# Reviewing a minibinder against a PilZ domain-containing protein

A loop phenylalanine was the most distinctive residue of this site on the target, a PilZ domain-containing protein from Planctomycetia. Around it lay prolines, valines and charged strand residues.

Target sequence: MLESDYLARFRQLTRSVSWGIELPSSWKNYFQEKGPSPSYPGDGRMHPRIRLRTHGVVFFDNPLPSVPRSSRPMGVYTKDFSRQGCGFLINEQLFPEEEIRLVLPSFWTRLTVVRARRITSHCYEIGATLNQRFDPEERAFQPCAVHGPSSLPSSAASTASV

Starting 88-residue minibinder: MIEISSNGKRALIKVNGLIFFISKKRNTVRLVGVNGEPLDWDLDESIKLDKEDVEKIIKGELTLKEIAELFKDKELREKLLKAIKEAE

In silico complex, binder last:
């Protein structure tokens, strides 16, 4: 997949997701902030974080059994990155060890949620472990395999009229 | 309301508005919700559990009271025991 095709697909995706992130009014110029990001207290990862403030899209590929997730992706605002971790803002609480796919303009990643803080009723600050980083490719945009309504009780219907 | 869910790697225990998260990977427990509201949480601040105990929790082999007794942190244990009693 060409990088220009990937970026065009990403831009198309950003127009189709829900955002609803309400930043605190004191966070003026959020997307213009540059440079090193402060370390978190008790951060088990000792790598410095660099501010990367852009739009991203999250897919919930592997939802937890007791946490229903939409098959639709959600918009996020990234905060910072390191070799091992990522911070971002989202309009929904995430749960511990949720595995998610984060799509960005020039790369995409798989993350595991390890930290959450409520900033406002419509803004949650998420810390995640960066499991793997990928170059632009078509798989970044693969829809979630959520088939709850179309799931047949096939295992329960041994006498099914197939 | 009492709900326990597990997927072989992790468990969520929801009881009377409390939400506890148990990680097999980390061998830990963490309180992540109170009264249906999310807490601020960080998995690096979780309470350690014995590996064998986590395995039993994940397999559904323990009652909630037995799980509470595994919490070495007194405050966390007392929160779960109180929530169990209020749900009965």
């Amino acid at each position: 997949m060409l990088e220009s095709d990937y970026l065009a697909r990403f831009r198309q995706l950003t127009r189709s997701v829900s955002w609803g992130i309400e930043l605190p009014s004191s966070w003026k110029n959020y997307f213009q902030e540059k440079g090193p990001s402060p370390s978190y207290p008790g951060d088990g990862r000792m790598h410095p974080r660099i501010r990367l403030r852009t739009h991203g899209v999250v897919f919930f590929d592997n939802p937890l059994p007791s946490v229903p997730r939409s098959s639709r992706p959600m918009g996020v605002y990234t905060k910072d990155f390191s070799r091992q971790g990522c911070g971002f803002l989202i309009n929904e609480q995430l749960f511990p060890e949720e595995e998610i796919r984060l799509v960005l303009p020039s790369f995409w990643t798989r993350l595991t949620v390890v930290r959450a803080r409520r900033i406002t009723s419509h803004c949650y600050e998420i810390g995640a472990t960066l499991n793997q980083r990928f170059d632009p490719e078509e798989r970044a945009f693969q829809p979630c395999a959520v088939h709850g309504p179309s799931s047949l009780p096939s295992s329960a219907a041994s006498t099914a009229s197939v | 309301m009492i709900e326990i869910s597990s997927n072989g790697k992790r468990a969520l225990i929801k009881v009377n508005g409390l939400i506890f998260f148990i990680s097999k990977k980390r061998n830990t427990v963490r309180l992540v919700g109170v009264n249906g509201e999310p807490l601020d949480w960080d998995l690096d601040e979780s309470i350690k559990l014995d590996k064998e105990d986590v395995e039993k929790i994940i397999k559904g082999e323990l009652t909630l009271k037995e799980i509470a007794e595994l919490f070495k942190d007194k405050e966390l244990r007392e929160k779960l025991l109180k929530a169990i009693k209020e749900a009965e």

At the start, binder Leu12, Ile19 and Trp41 packed against that phenylalanine, target Phe95. Binder Trp41 and Leu43 paired their backbones with target Ala116 and Val114, while the binder's strands met target Pro65, Ser66, Pro96 and Glu97. All structures and binding changes described here were computed, with nothing measured in the lab. Each trial was made on the parent, the best design up to that point.

## Trial 1: R26W

With R26W, the binder was predicted to grip the target worse. Arg26, in a binder loop, had formed a salt bridge with target Glu97, which neutral tryptophan cannot do. The lost charge was a plausible cause, although the variant could not be placed reliably on the target.

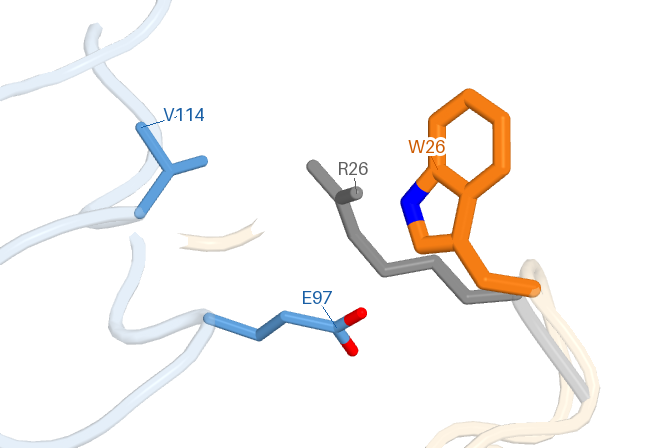
R26W overlaid on the parent's pose, with the old side chain gray, the new one orange, and target Glu97 and Val114 blue. In every panel, a dashed line is a polar contact in that particular model; a bond that most other predictions lack is treated as absent in the text.

## Trial 2: K25L/E37K

Set against the parent, K25L/E37K was indistinguishable in predicted binding. Binder loop position 25 only grazed target Glu97 as either lysine or leucine. Binder Glu37 had brushed target Arg118, whereas Lys37 held no lasting contact, and binder Arg10 gained a salt bridge to target Glu99. Neither substituted position seemed to contribute much in this parent, which stayed in place.

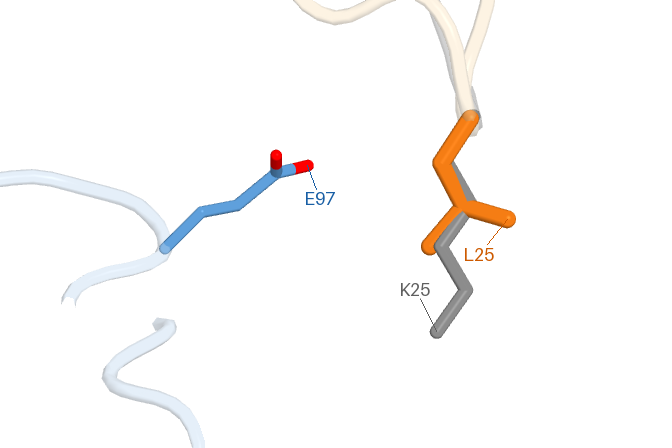
K25L beside target Glu97.

## Trial 3: S6P

The computed verdict on S6P was that it was inconsequential. In the binder's first strand, proline rested against target Pro65, which serine had scarcely reached. Binder Glu3 gained packing on Pro65 and hydrogen bonds to target Ser66, while binder Ser5 lost its bond to Ser66. The exchange apparently evened out, and it was not kept.

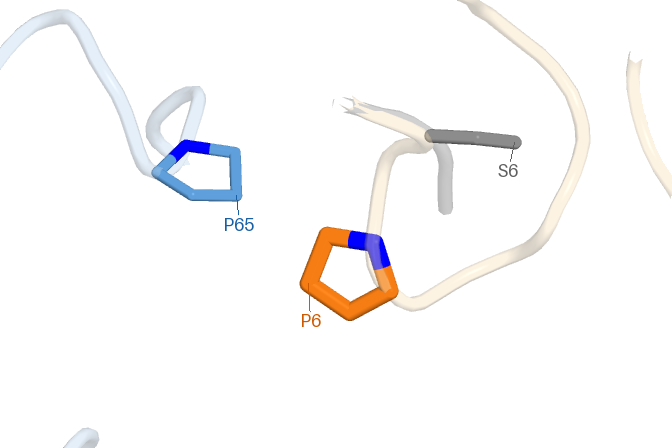
S6P near target Pro65, with the parent overlaid on the new pose.

## Trial 4: G33I

All told, the G33I variant was predicted to bind more strongly. Gly33, in the binder's fourth strand, had made no stable contact, whereas isoleucine reached target Phe95. Covering more of that ring with a branched hydrocarbon probably helped, as may isoleucine's preference for strands. Binder Glu3 also gained a hydrogen bond to target Ser66. This variant became the parent.

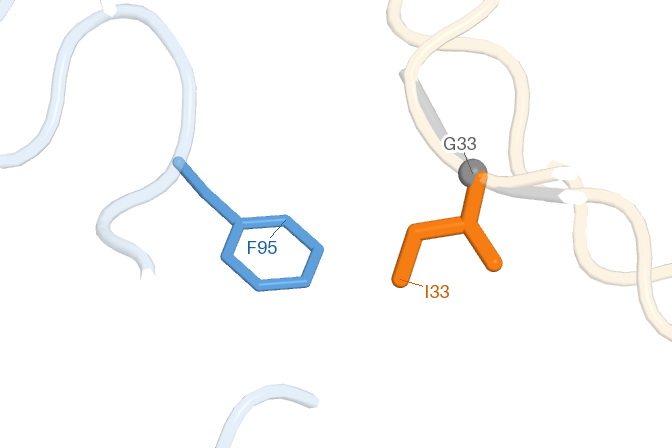
G33I near target Phe95, with the earlier binder overlaid on the new pose.

## Trial 5: L39F

L39F left predicted affinity diminished. Binder loop residue Leu39 had made a backbone hydrogen bond to target Gln93, which phenylalanine hardly touched. Binder Ile33 also came off target Phe95, and binder Glu3 and Lys14 lost contacts with target Ser66, suggesting that the ring disturbed the fit beyond its own loop.

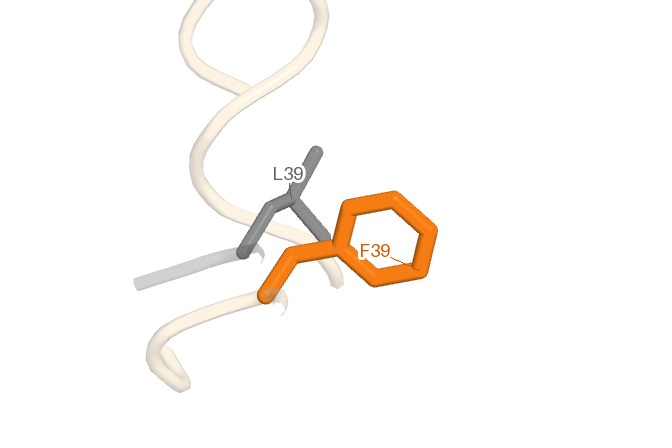
L39F, with no target residue close enough to be drawn.

## Trial 6: F21Y

With F21Y, the modelled grip on the target was worse. In the binder's third strand, tyrosine preserved the packing against target Pro96 and Glu97 and added a hydrogen bond to Glu97. However, binder Arg10 lost its salt bridge to that glutamate, so the hydroxyl may have displaced a more valuable partner.

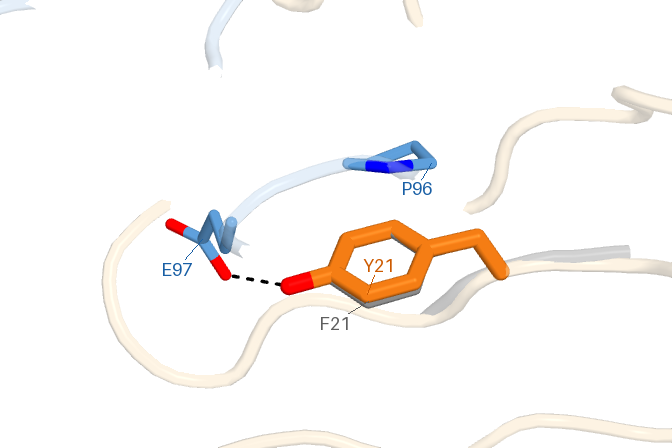
F21Y beside target Pro96 and Glu97.

## Trial 7: L43Y

Compared with the parent, L43Y was far inferior in predicted binding. Binder loop residue Leu43 had lain against target Pro96 and Val114 while hydrogen bonding to the Val114 backbone. Tyrosine may have been too large or polar for that spot, but no dependable pose emerged to confirm this.

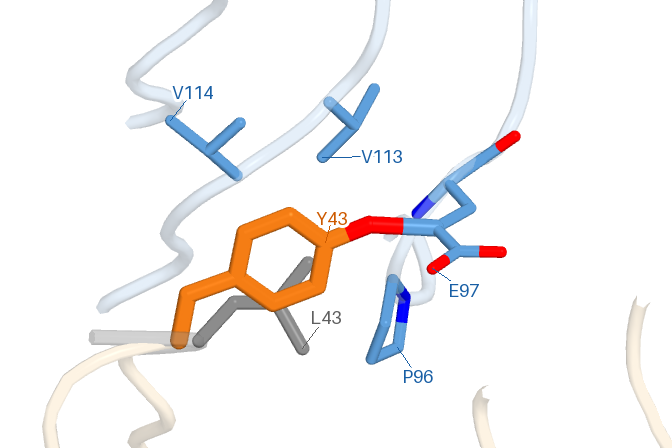
L43Y among target Pro96, Glu97, Val113 and Val114.

## Trial 8: R26G

The prediction for R26G came out strongly detrimental. Glycine removed the binder side chain that had formed a salt bridge with target Glu97, and the variant's placement was uncertain. As with tryptophan, the missing charge probably mattered, and a more flexible loop may have added to the cost.

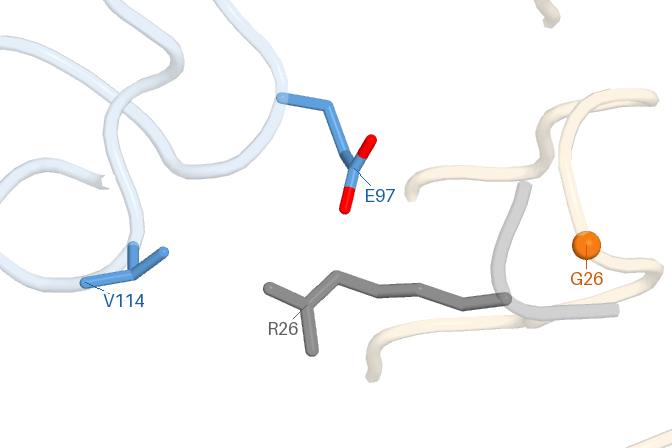
R26G near target Glu97 and Val114.

## Trial 9: L12F

Overall, the L12F variant was expected to bind no differently. In this parent, Leu12 of the binder's second strand only skimmed target Pro65 and Val67. Phenylalanine packed against target Leu64, Ser66 and Phe95, but binder Glu3 and Lys14 lost their hydrogen bonds to Ser66. The added packing seemed merely to offset those losses, and the substitution was dropped.

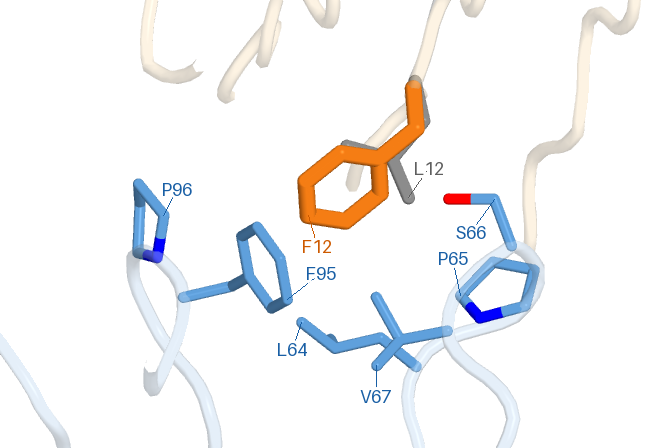
L12F among target Leu64, Pro65, Ser66, Val67, Phe95 and Pro96.

## Trial 10: E3Q

E3Q retained the parent's predicted affinity. Glu3, in the binder's first strand, had hydrogen bonded to target Ser66, while glutamine made only glancing contact. Both the bond and the charge appeared dispensable, and the parent stood.

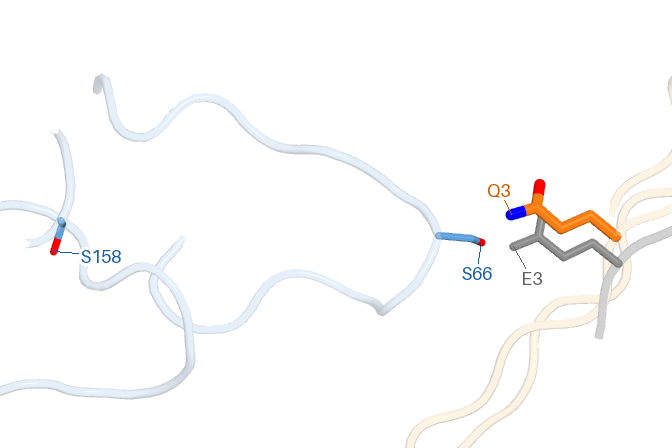
E3Q with target Ser66 and Ser158.

## Trial 11: I4A/D42T

With I4A/D42T, the binder was predicted to hold the target less well. Binder loop residue Asp42 had packed against target Arg115 and formed a salt bridge with it; threonine barely reached it, and the pose shifted. Binder position 4 had no consistent target contact either way, though shrinking a strand isoleucine could have loosened the fold. The two effects could not be separated.

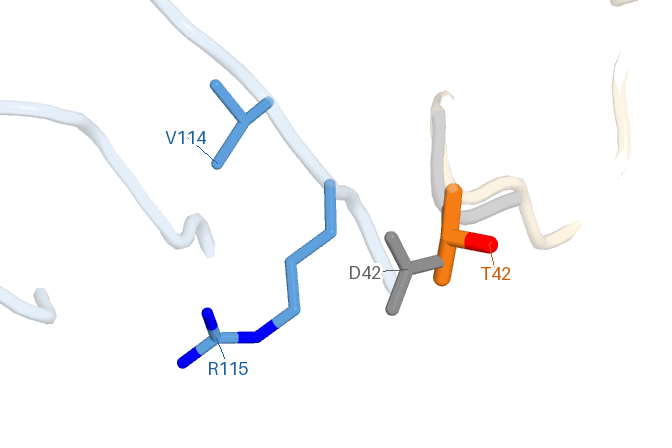
D42T beside target Val114 and Arg115.

## Trial 12: E37H

Next to the parent, E37H was far inferior in computed binding. Binder loop residue Glu37 had formed a salt bridge with target Arg118, and the histidine variant had no trustworthy pose. Losing the negative charge was a possible cause. Lysine had been tolerated here in trial 2, but in a parent that lacked this bridge.

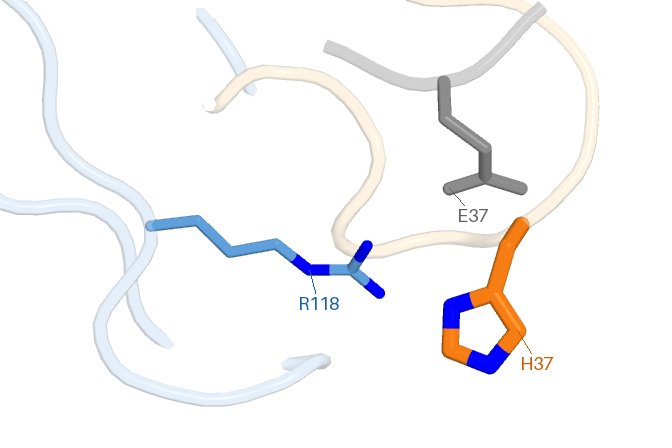
E37H near target Arg118, overlaid on the parent's pose.

## Trial 13: S5L

S5L was judged inconsequential for predicted binding. This position in the binder's first strand traded a hydrogen bond to target Ser66 for packing against it. Binder Arg10 and Leu12 gained contacts while Glu3 and Lys14 lost some. Either side chain seemed acceptable, and serine stayed.

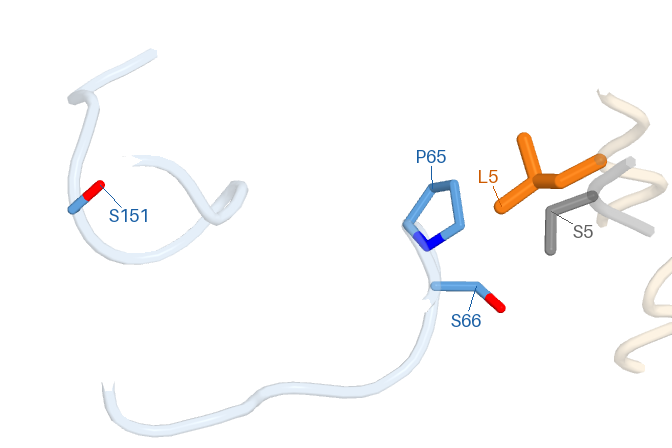
S5L with target Pro65, Ser66 and Ser151.

## Trial 14: L39M/L43F

All told, L39M/L43F was predicted to bind far more weakly. Both binder loop positions kept their backbone hydrogen bonds, to target Gln93 and Val114 respectively. Phe43 still touched Val114 but lost leucine's packing on target Pro96, and binder Arg10 lost its salt bridge to target Glu97. A poorly fitting ring would agree with L43Y, although Met39 could have contributed.

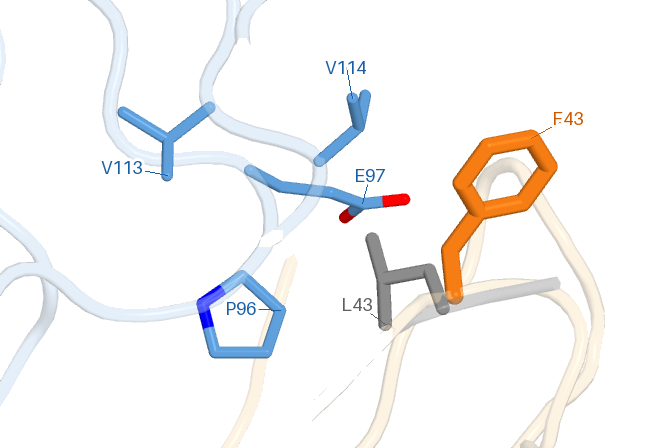
L43F among target Pro96, Glu97, Val113 and Val114.

## Trial 15: K14T/L43A

For K14T/L43A, modelled affinity was diminished. Lys14, in the binder's second strand, had packed against target Ser66 and bonded to its backbone; the shorter threonine did neither. Binder Ala43 kept its contacts with target Val114 but fell short of Pro96, and binder Arg10 again lost its bridge to target Glu97. Either truncation could have been responsible.

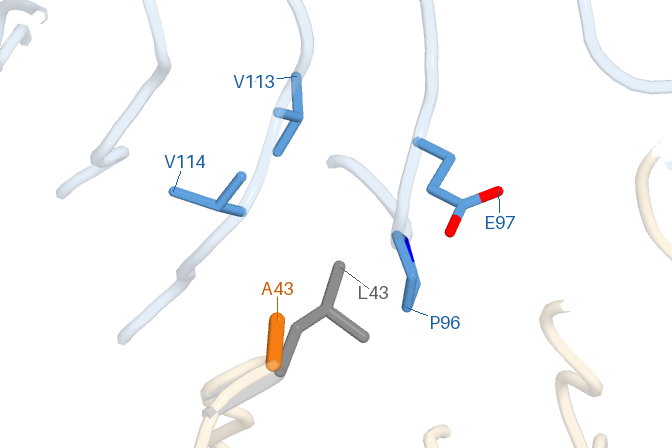
L43A among target Pro96, Glu97, Val113 and Val114.

## Trial 16: N27A/V34E

With N27A/V34E, the binder was predicted to grip the target far better. Neither binder position, 27 in the fourth strand or 34 in a loop, made steady contact before or after. Binder Arg10 moved its packing from target Leu64 to Glu97, and binder Glu3 lost its bond to target Ser66. These contacts did not explain so large a gain, and neither substitution could be credited alone. Both were carried forward.

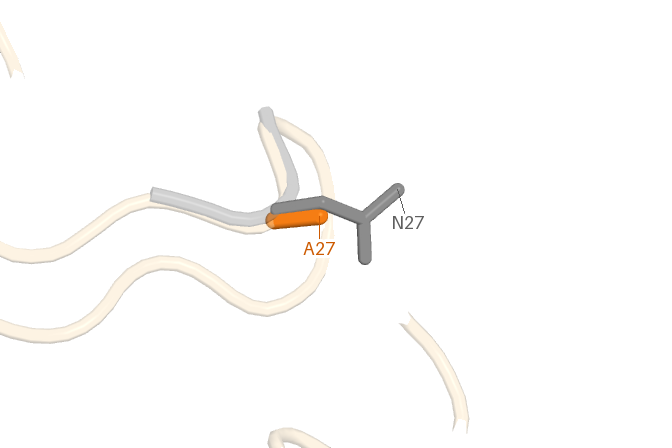
N27A, with no target residue close enough to be drawn.

## Trial 17: L43D

Set against the new parent, L43D was far inferior in predicted binding. Binder Asp43 kept the backbone bond and packing with target Val114 but lost Pro96, and binder Arg10 lost its salt bridge to target Glu99. A short, charged side chain probably suited this nonpolar patch poorly, despite new contacts from binder Val32 and Trp41.

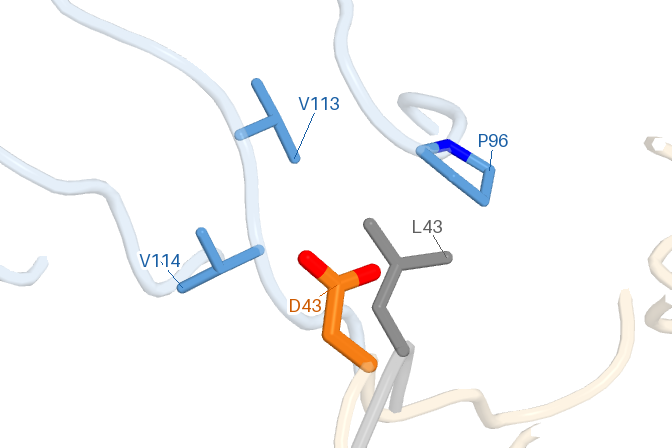
L43D near target Pro96, Val113 and Val114, with the parent overlaid on the new pose.

## Trial 18: R30L

The computed verdict on R30L was favorable. Arg30, in the binder's fourth strand, had made no lasting contact, whereas leucine settled against target Pro96, plausibly extending the nonpolar cover over its ring. Binder Ser5 and Leu12 gained packing on target Pro65 and Phe95 respectively, and binder Trp41 bonded to the backbone of target Leu94. The substitution was kept.

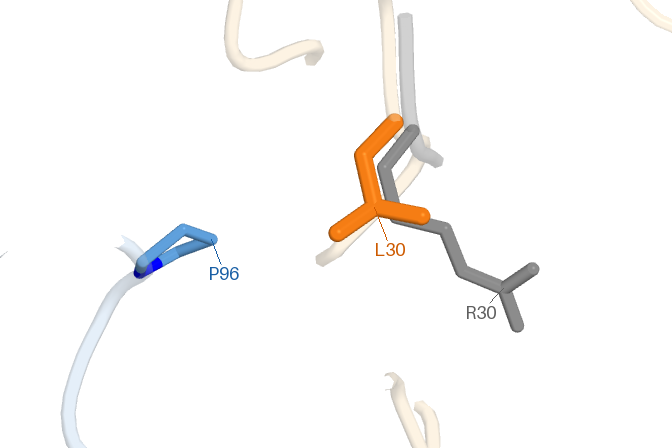
R30L beside target Pro96.

## What the predictions favored

The best design carried N27A/R30L/G33I/V34E. It was predicted to bind far better than the start, with a confidently modelled interface.

Final sequence: MIEISSNGKRALIKVNGLIFFISKKRATVLLVIENGEPLDWDLDESIKLDKEDVEKIIKGELTLKEIAELFKDKELREKLLKAIKEAE

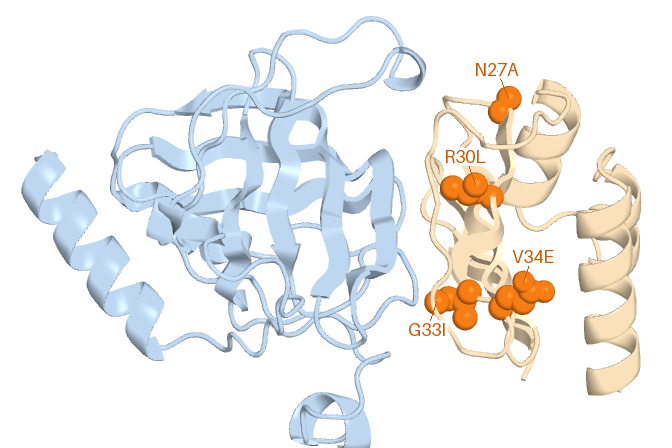
The final complex, with the target pale blue, the binder pale orange and side chains that differ from the start as orange spheres.

The predictions favored nonpolar cover over target Phe95 and Pro96. Binder Ile33 and Leu30 each improved a surface that included Leu12, Ile19, Phe21 and Val32. Binder Trp41 spanned this patch and the neighboring target strand, though it was never varied. Leucine was preferred at binder position 43, where tyrosine and aspartate were very costly alone, and phenylalanine and alanine appeared only in losing pairs.

Around that core, the predictions favored complementary charges: binder Arg10 facing target Glu97 and Glu99, and binder Glu37 facing target Arg118. Binder Arg26, and less certainly Asp42, also looked worth keeping, although their salt bridges were absent from the final model. Binder Ala27 and Glu34 were favored together for reasons that remained unclear.

Binder positions 3, 5, 6 and 12, near target Pro65 and Ser66, tolerated the substitutions tried. The changes to avoid in the binder were a hydroxyl on Phe21, phenylalanine at 39, a ring or negative charge at 43, and removal of a charge already engaged in a salt bridge.